Substitutions in a minibinder against a phage associated protein

The target is a bacterial phage associated protein.

Target sequence: MQTTANTIPTGSIRTFGDYGVMYIVGTPAEQLPDGDWLVNIELPESGEHTQYKLSHIVQDPKAA

Starting minibinder sequence: SPEPSREEIRRIAEEVIRKFSRELPGAEVESVLVRRRGGRVTLILLILRLRDAADFDDKVERDIVRELLRELGYGEDEVRVNIAFEQKKNQ

Predicted structure:
């Protein structure tokens, strides 16, 4: 249970799963009806700024 | 047979998203990022533009991923697919 859903790991660098594309975790964008969050992320490889679910972010590995 | 290009993957992703028009009304593919190792696709990041993010639940996500992999001819564990969303404008 993510009781700290409002403690977003801003500034963390993660990957989409093991060995995936790197992304930088930003600030919260929108709370979803189920209590999850869309969080702004930056994709340094492409320069894109997108949004990704907090529940997936916390499960993704930190980049070494 | 050769691995699909990013353009072919995008085209197929657009096809798949159209199949889910009841679940995700007005959804569009914004972009596709593809990671390869040794020339083989290993990850597809699908970036969607959604009318309403509340339409996108876990079941819809799993169904889209499964259908995309099926259309591309990949097994479910062969390629990782992740879905992210276009950042909304504040205007």
């Amino acid at each position: 249970m993510q009781t700290t859903a409002n403690t977003i790991p801003t500034g963390s660098i993660r990957t989409f799963g093991d060995y995936g594309v790197m992304y930088i975790v930003g600030t919260p964008a929108e709370q979803l009806p189920d209590g999850d969050w869309l969080v702004n992320i930056e994709l340094p490889e492409s320069g894109e700024h997108t949004q990704y679910k907090l529940s997936h972010i916390v499960q993704d590995p930190k980049a070494a | 047979s050769p691995e699909p290009s990013r353009e072919e993957i995008r085209r197929i992703a657009e096809e798949v998203i159209r199949k889910f028009s009841r679940e995700l009304p007005g959804a569009e593919v914004e972009s596709v990022l593809v990671r390869r190792r040794g020339g083989r696709v290993t990850l597809i990041l699908l970036i969607l533009r959604l009318r309403d993010a509340a339409d996108f639940d876990d079941k819809v996500e799993r169904d889209i991923v499964r259908e995309l992999l099926r259309e591309l001819g990949y097994g479910e564990d062969e390629v990782r697919v992740n879905i992210a969303f276009e950042q909304k404008k504040n205007q």

All structures and binding effects here are model predictions, and experiments might show otherwise.

1. If the binder is given R35K, it is predicted to bind about as strongly as the parent sequence, meaning the best design so far. The arginine, on the binder's first strand, only grazes target Y19, G20, V21, M22 and E45, while the lysine rests against V21. Both are long and positively charged, which may explain the similar result. The parent sequence stays.

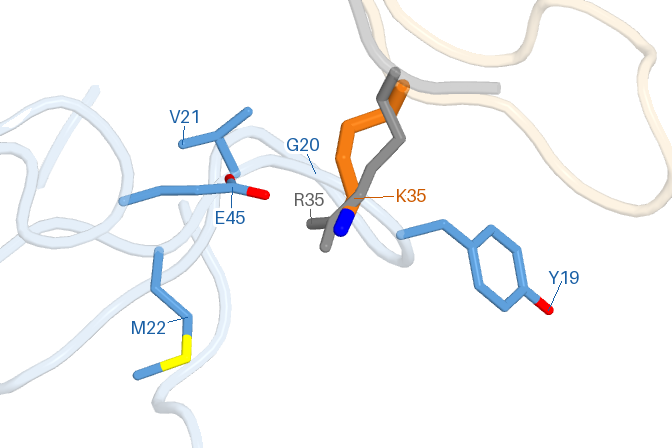
R35K near target Y19, V21 and E45, with the old side chain in gray, the new one in orange and target residues in blue. Here and below, any dashes link polar atoms that lie close in one sampled model; the text follows the consensus of the predictions, so the two can differ.

2. With S31E, the binder's predicted hold on the target loosens. Binder S31, also on the first strand, forms a hydrogen bond to target E48. The mutant cannot be placed reliably on the target, but a glutamate here would probably remove a hydrogen bond donor and bring two negative charges together. The substitution is dropped.

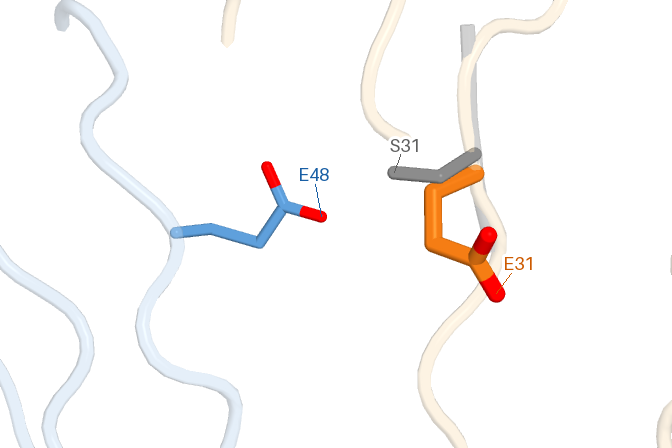
S31E beside target E48.

3. R37H seems to leave the computed affinity intact, and the parent sequence stands. The first-strand arginine only brushes target Y19, and the histidine makes no lasting contact. Elsewhere, binder Q87 stops lying against target Q51. Neither contact appears to contribute much in this setting.

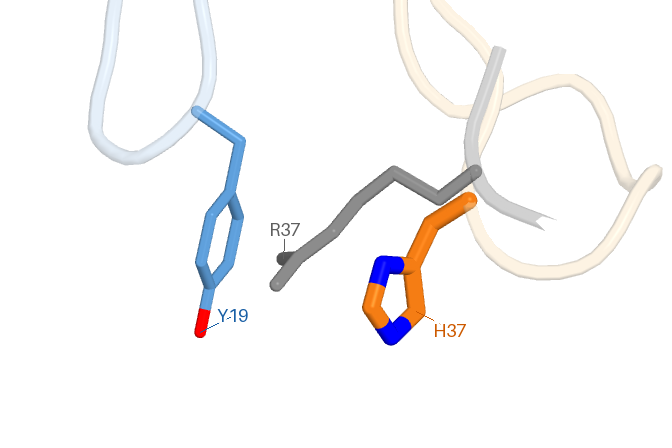
R37H beside target Y19.

4. Q87A against the parent sequence is a tie in predicted binding. Binder Q87, in the loop after the third strand, forms a hydrogen bond to target N40 and lies along H49, T50 and Q51. Alanine loses the bond and scarcely reaches the other residues. The glutamine thus seems to add little net stability, perhaps because water satisfies its amide about as well. Q87 stays.

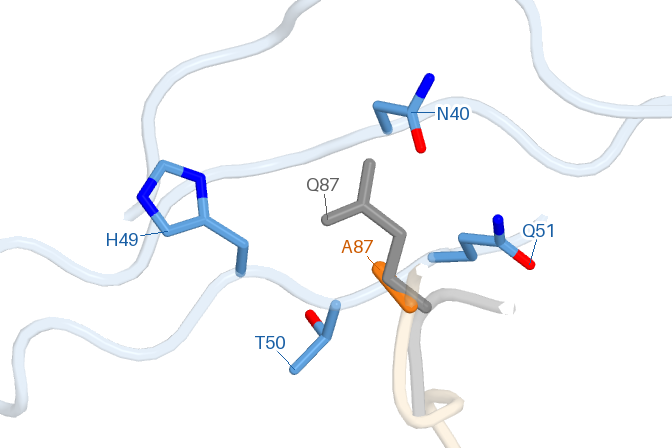
Q87A with target N40, H49, T50 and Q51.

5. Under E61T, the modelled affinity moves sharply downward. Binder E61 extends from the second helix to form a hydrogen bond with target H56, and the mutant has no dependable binding geometry. Threonine is probably too short to replace that bond. It also removes a negative charge and is less suited to a helix, so several causes are possible. E61 is retained.

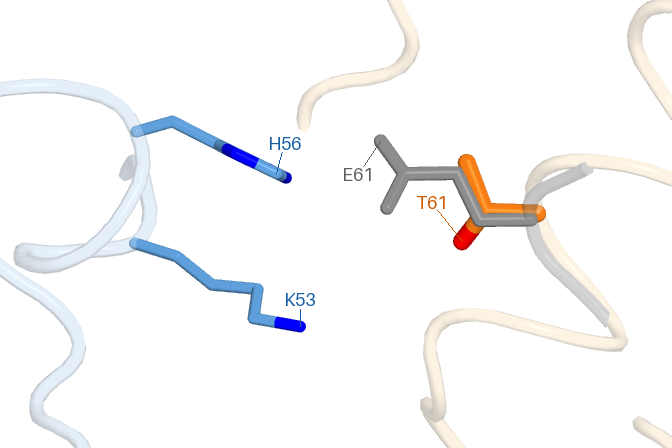
E61T with target K53 and H56, the mutant overlaid on the parent sequence's pose.

6. If the binder takes F85L, it is expected to bind more strongly, and this mutant becomes the parent sequence. On the third strand, both residues contact target L38 and share a backbone hydrogen bond with target Q51, though only phenylalanine also packs against Q51. Binder D58 now lies near the like charge of target D36. These contacts do not explain the gain, although the smaller leucine may fit more easily beside L38.

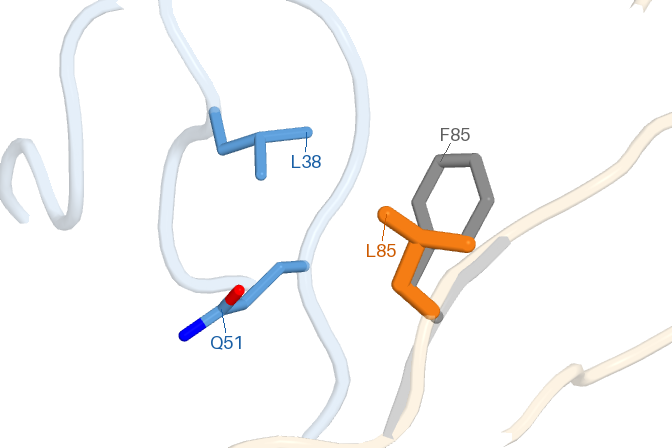
F85L with target L38 and Q51.

7. With S31A, E61L and R80P together, the predicted hold loosens greatly, and no reliable complex emerges. In the parent sequence, binder S31 bonds to target E48, while binder E61 bonds to target H56 and forms a salt bridge with K53. Binder R80, on the third strand, rests on target F16 and G17 and pairs with D60. None of the new side chains can supply those polar interactions, and proline may distort the strand. The loss cannot be assigned to one substitution, and all are discarded.

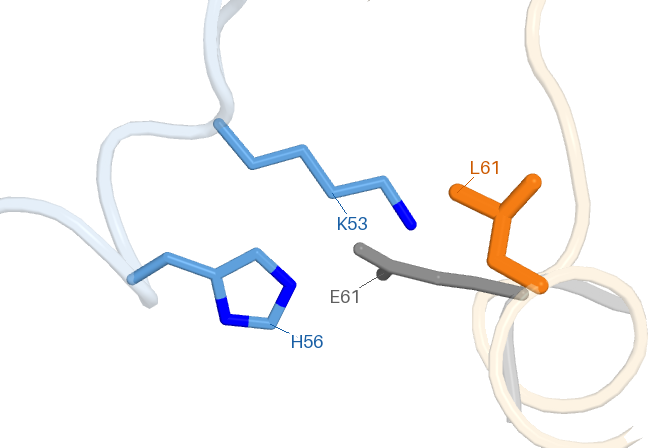
E61L with target K53 and H56, the mutant overlaid on the parent sequence's pose.

8. A84L seems to enhance the computed affinity and is carried forward. The third-strand alanine hardly reaches target T50, Q51 and Y52, whereas leucine settles among target F16, I41, L43, T50 and Y52. Binder N82 also gains packing against target Y52, while binder R37 loses its packing on target Y19. The likely benefit is that leucine covers a largely hydrophobic patch that a methyl group leaves unfilled.

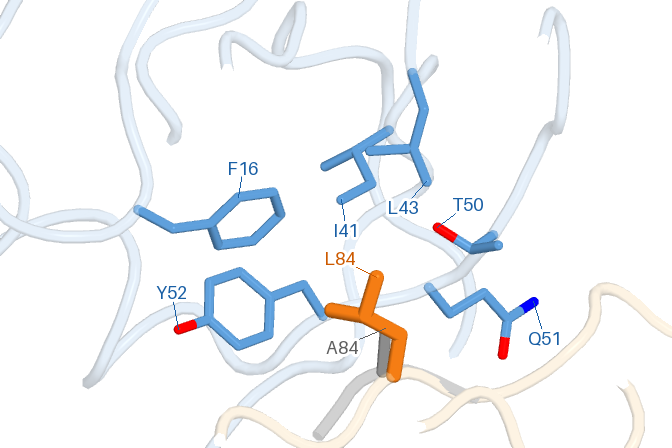
A84L among target F16, I41, L43, T50 and Y52.

9. N82W against the parent sequence gives a large predicted advantage to the parent, which is kept. The third-strand asparagine sits against target F16 and Y52. Tryptophan touches both and adds G17, but binder L43 loses target F16 and binder R80 loses its salt bridge to target D60. The bulky ring appears to make room for itself at its neighbors' expense.

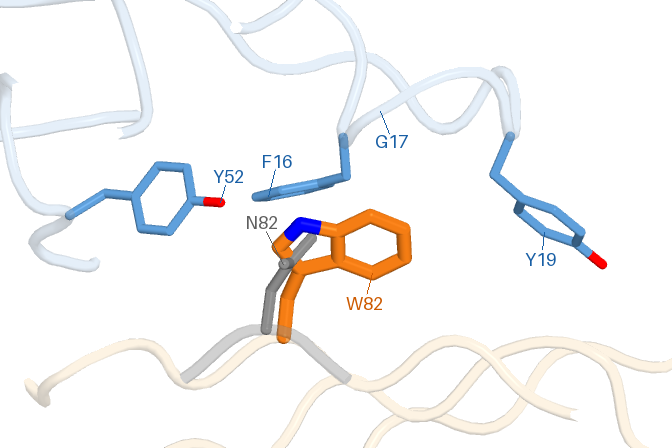
N82W with target F16, G17, Y19 and Y52.

10. Under Q87L, the predicted affinity moves downward, so glutamine remains. Its hydrogen bond to target N40 and contact with H49 give way to leucine contacts with target L38 and Q51. Binder E86 now lies against target T50 and near the like charge of E48. Since alanine also loses the N40 bond without penalty, a shift of the loop is a likelier cause than the missing bond.

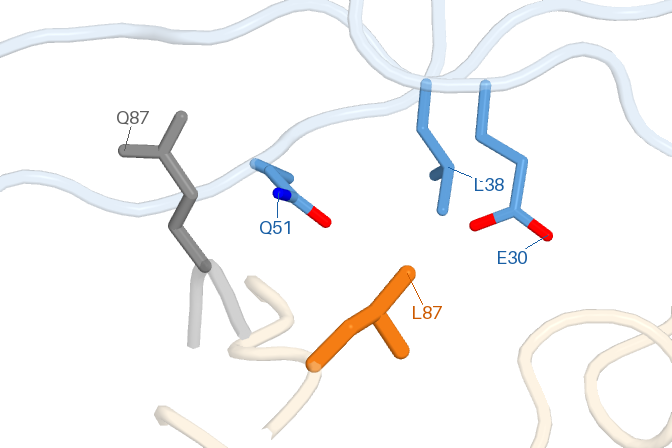
Q87L with target E30, L38 and Q51, the earlier binder overlaid on the mutant's pose.

11. If the binder is given S31I, it is predicted to bind far less strongly. The serine's hydrogen bond to target E48 is impossible for isoleucine, and the mutant's position on the target is uncertain. A branched hydrocarbon may crowd the carboxylate and shield it from water without offering a polar partner. The parent sequence is unchanged.

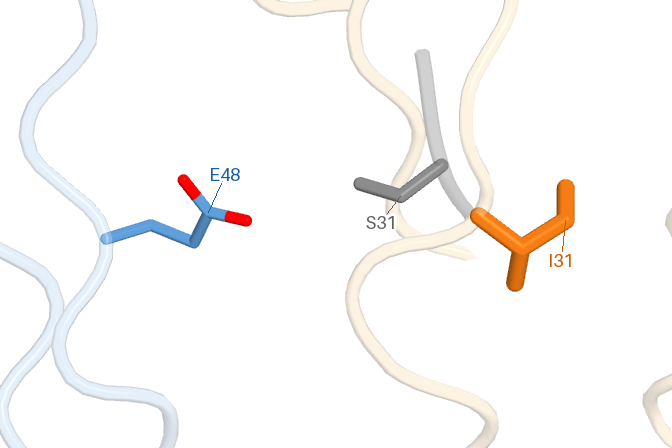
S31I beside target E48.

12. With S31K, the modelled hold tightens, and the mutant becomes the parent sequence. In place of the serine's hydrogen bond, lysine lies along target E48 and forms a salt bridge with it. Binder I47 also gains contact with E48, while binder L84 loses target I41. Charge complementarity is the natural reading, and it agrees with the poorer results for acidic and nonpolar side chains here.

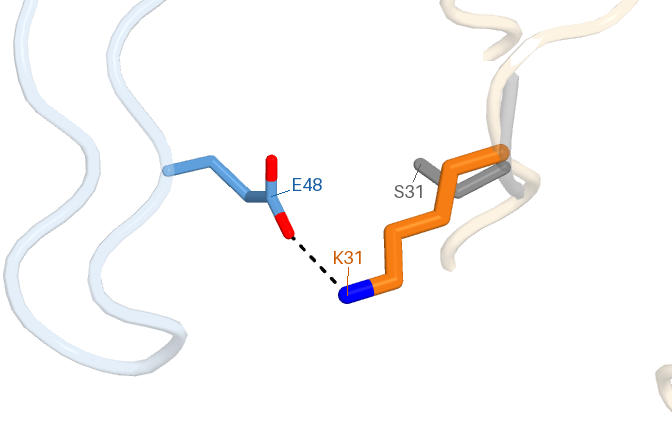
S31K beside target E48.

13. R35K, T42V and E86A together seem to enhance the predicted affinity, and all are carried forward. Binder position 35 still contacts target V21, and position 42, on the second strand, still contacts target Y19. The binder's loop residue E86 only skims target Q51, and alanine makes no regular contact. Binder R37 now rests on target Y19 and forms a hydrogen bond to the backbone of D18. R35K alone is neutral in the starting sequence, which hints at the other substitutions, but none is isolated in this background.

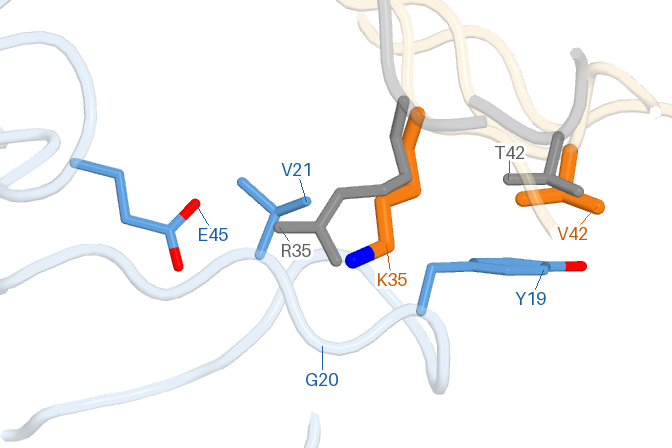
R35K and T42V with target Y19, G20, V21 and E45.

14. V42Y, I47N and Q87R against the parent sequence leave the predicted advantage with the parent. Tyrosine keeps the contact with target Y19. On the second strand, asparagine replaces the isoleucine's packing on target E48 and T50 with hydrogen bonds. Arginine loses the bond to target N40 and lies along H49, T50 and Q51. Binder K35 gains a salt bridge to target E45, and binder L85 a backbone hydrogen bond to target T50. However, binder R37 releases target D18 and Y19, and binder L43 leaves target F16. The new polar contacts apparently do not repay these losses, though no single substitution can be blamed. None is kept.

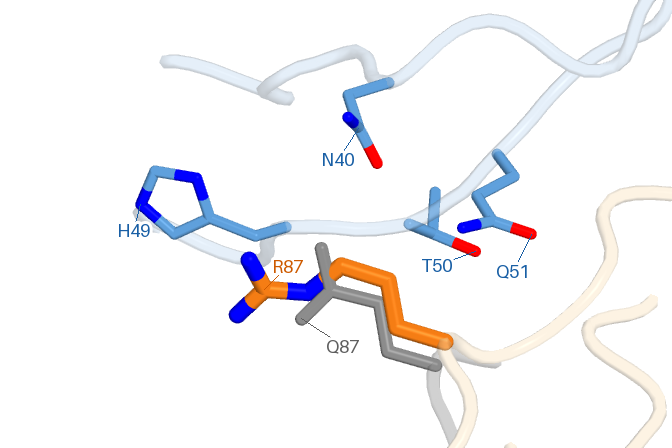
Q87R with target N40, H49, T50 and Q51.

15. Under L45K, the computed affinity falls steeply, and leucine is retained. Both side chains reach from the second strand to target F16, and binder L84 loses its contact with target T50. So modest a change in contacts suggests that the main cost lies in placing a charged group, partly stripped of water, against a hydrophobic surface.

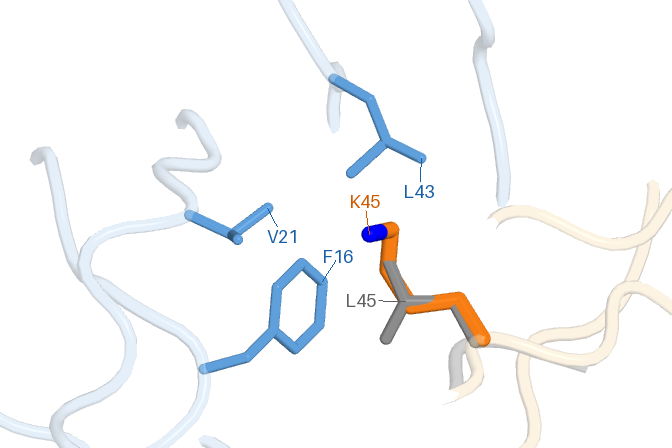
L45K with target F16, V21 and L43.

16. If the binder takes R37Y, it is expected to bind about as strongly as before. Arginine rests on target Y19 and bonds to the backbone of D18, while tyrosine rests on Y19 and bonds to that residue's own backbone. One arrangement apparently stands in for the other, and the parent sequence stays.

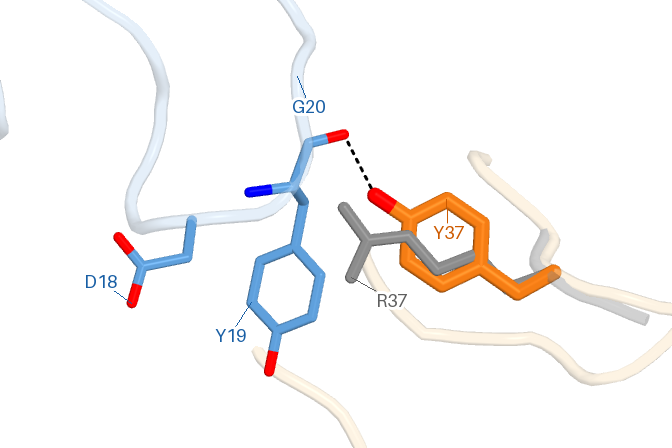
R37Y with target D18, Y19 and G20.

17. With L84R, the predicted hold loosens greatly. The leucine nestles among target F16, L43, T50 and Y52, whereas the mutant yields no trustworthy placement. The long, charged arginine is probably a poor match for a patch that accepts alanine and prefers leucine. The substitution is rejected.

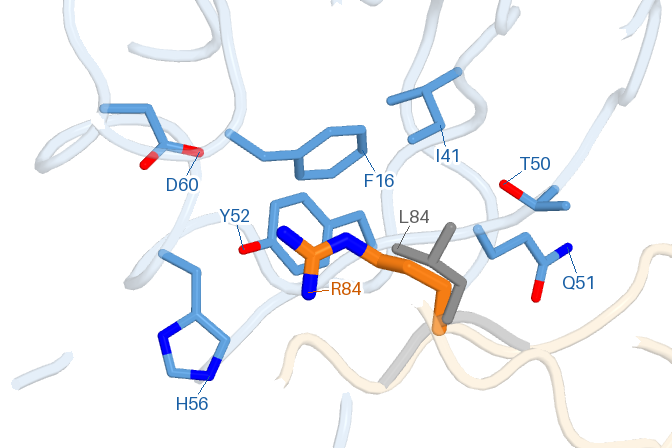
L84R near target F16, I41, T50 and Y52, the mutant overlaid on the parent sequence's pose.

The best design in the series is mutant 13, which carries S31K, R35K, T42V, A84L, F85L and E86A. It is predicted to bind far better than the starting sequence, and its interface is modelled with confidence.

Final minibinder sequence: SPEPSREEIRRIAEEVIRKFSRELPGAEVEKVLVKRRGGRVVLILLILRLRDAADFDDKVERDIVRELLRELGYGEDEVRVNILLAQKKNQ

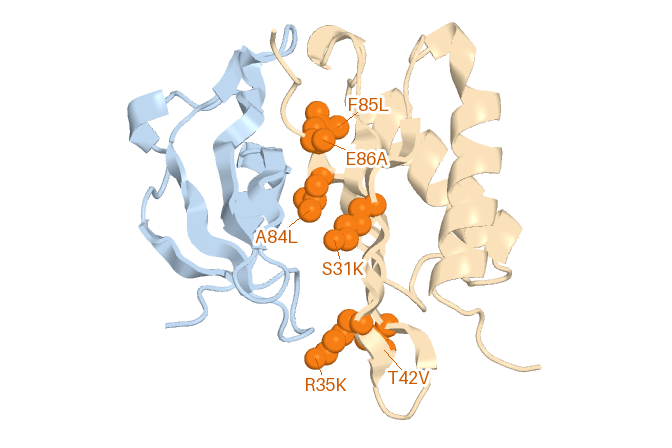
The final complex, with the target in pale blue, the binder in pale orange and side chains that differ from the start as orange spheres.

The predictions favor a binder that covers the target surface around F16, L43 and Y52 with medium-sized hydrophobic side chains. Binder L84, L45 and L43 serve this purpose, with binder I47 alongside on target E48 and T50. At binder position 85, leucine is preferred to phenylalanine against target L38, while the backbone pairs with target Q51. Binder position 82 favors compact asparagine over tryptophan.

Around this center, the predictions favor complementary charges: binder K31 for target E48, and binder E61 for target K53 and H56. The salt bridges from binder R80 to target D60 and from binder D58 to target K53 persist, though neither is tested alone. The binder's edges are more tolerant, accepting arginine or lysine at 35, arginine or tyrosine at 37, and glutamine or alanine at 87. Binder V42 and A86 are supported only as part of a group.

The changes to avoid in the binder, by these predictions, are positive charge at 45 or 84, great bulk at 82, an acidic or branched hydrophobic residue at 31, loss of the glutamate at 61, and leucine at 87.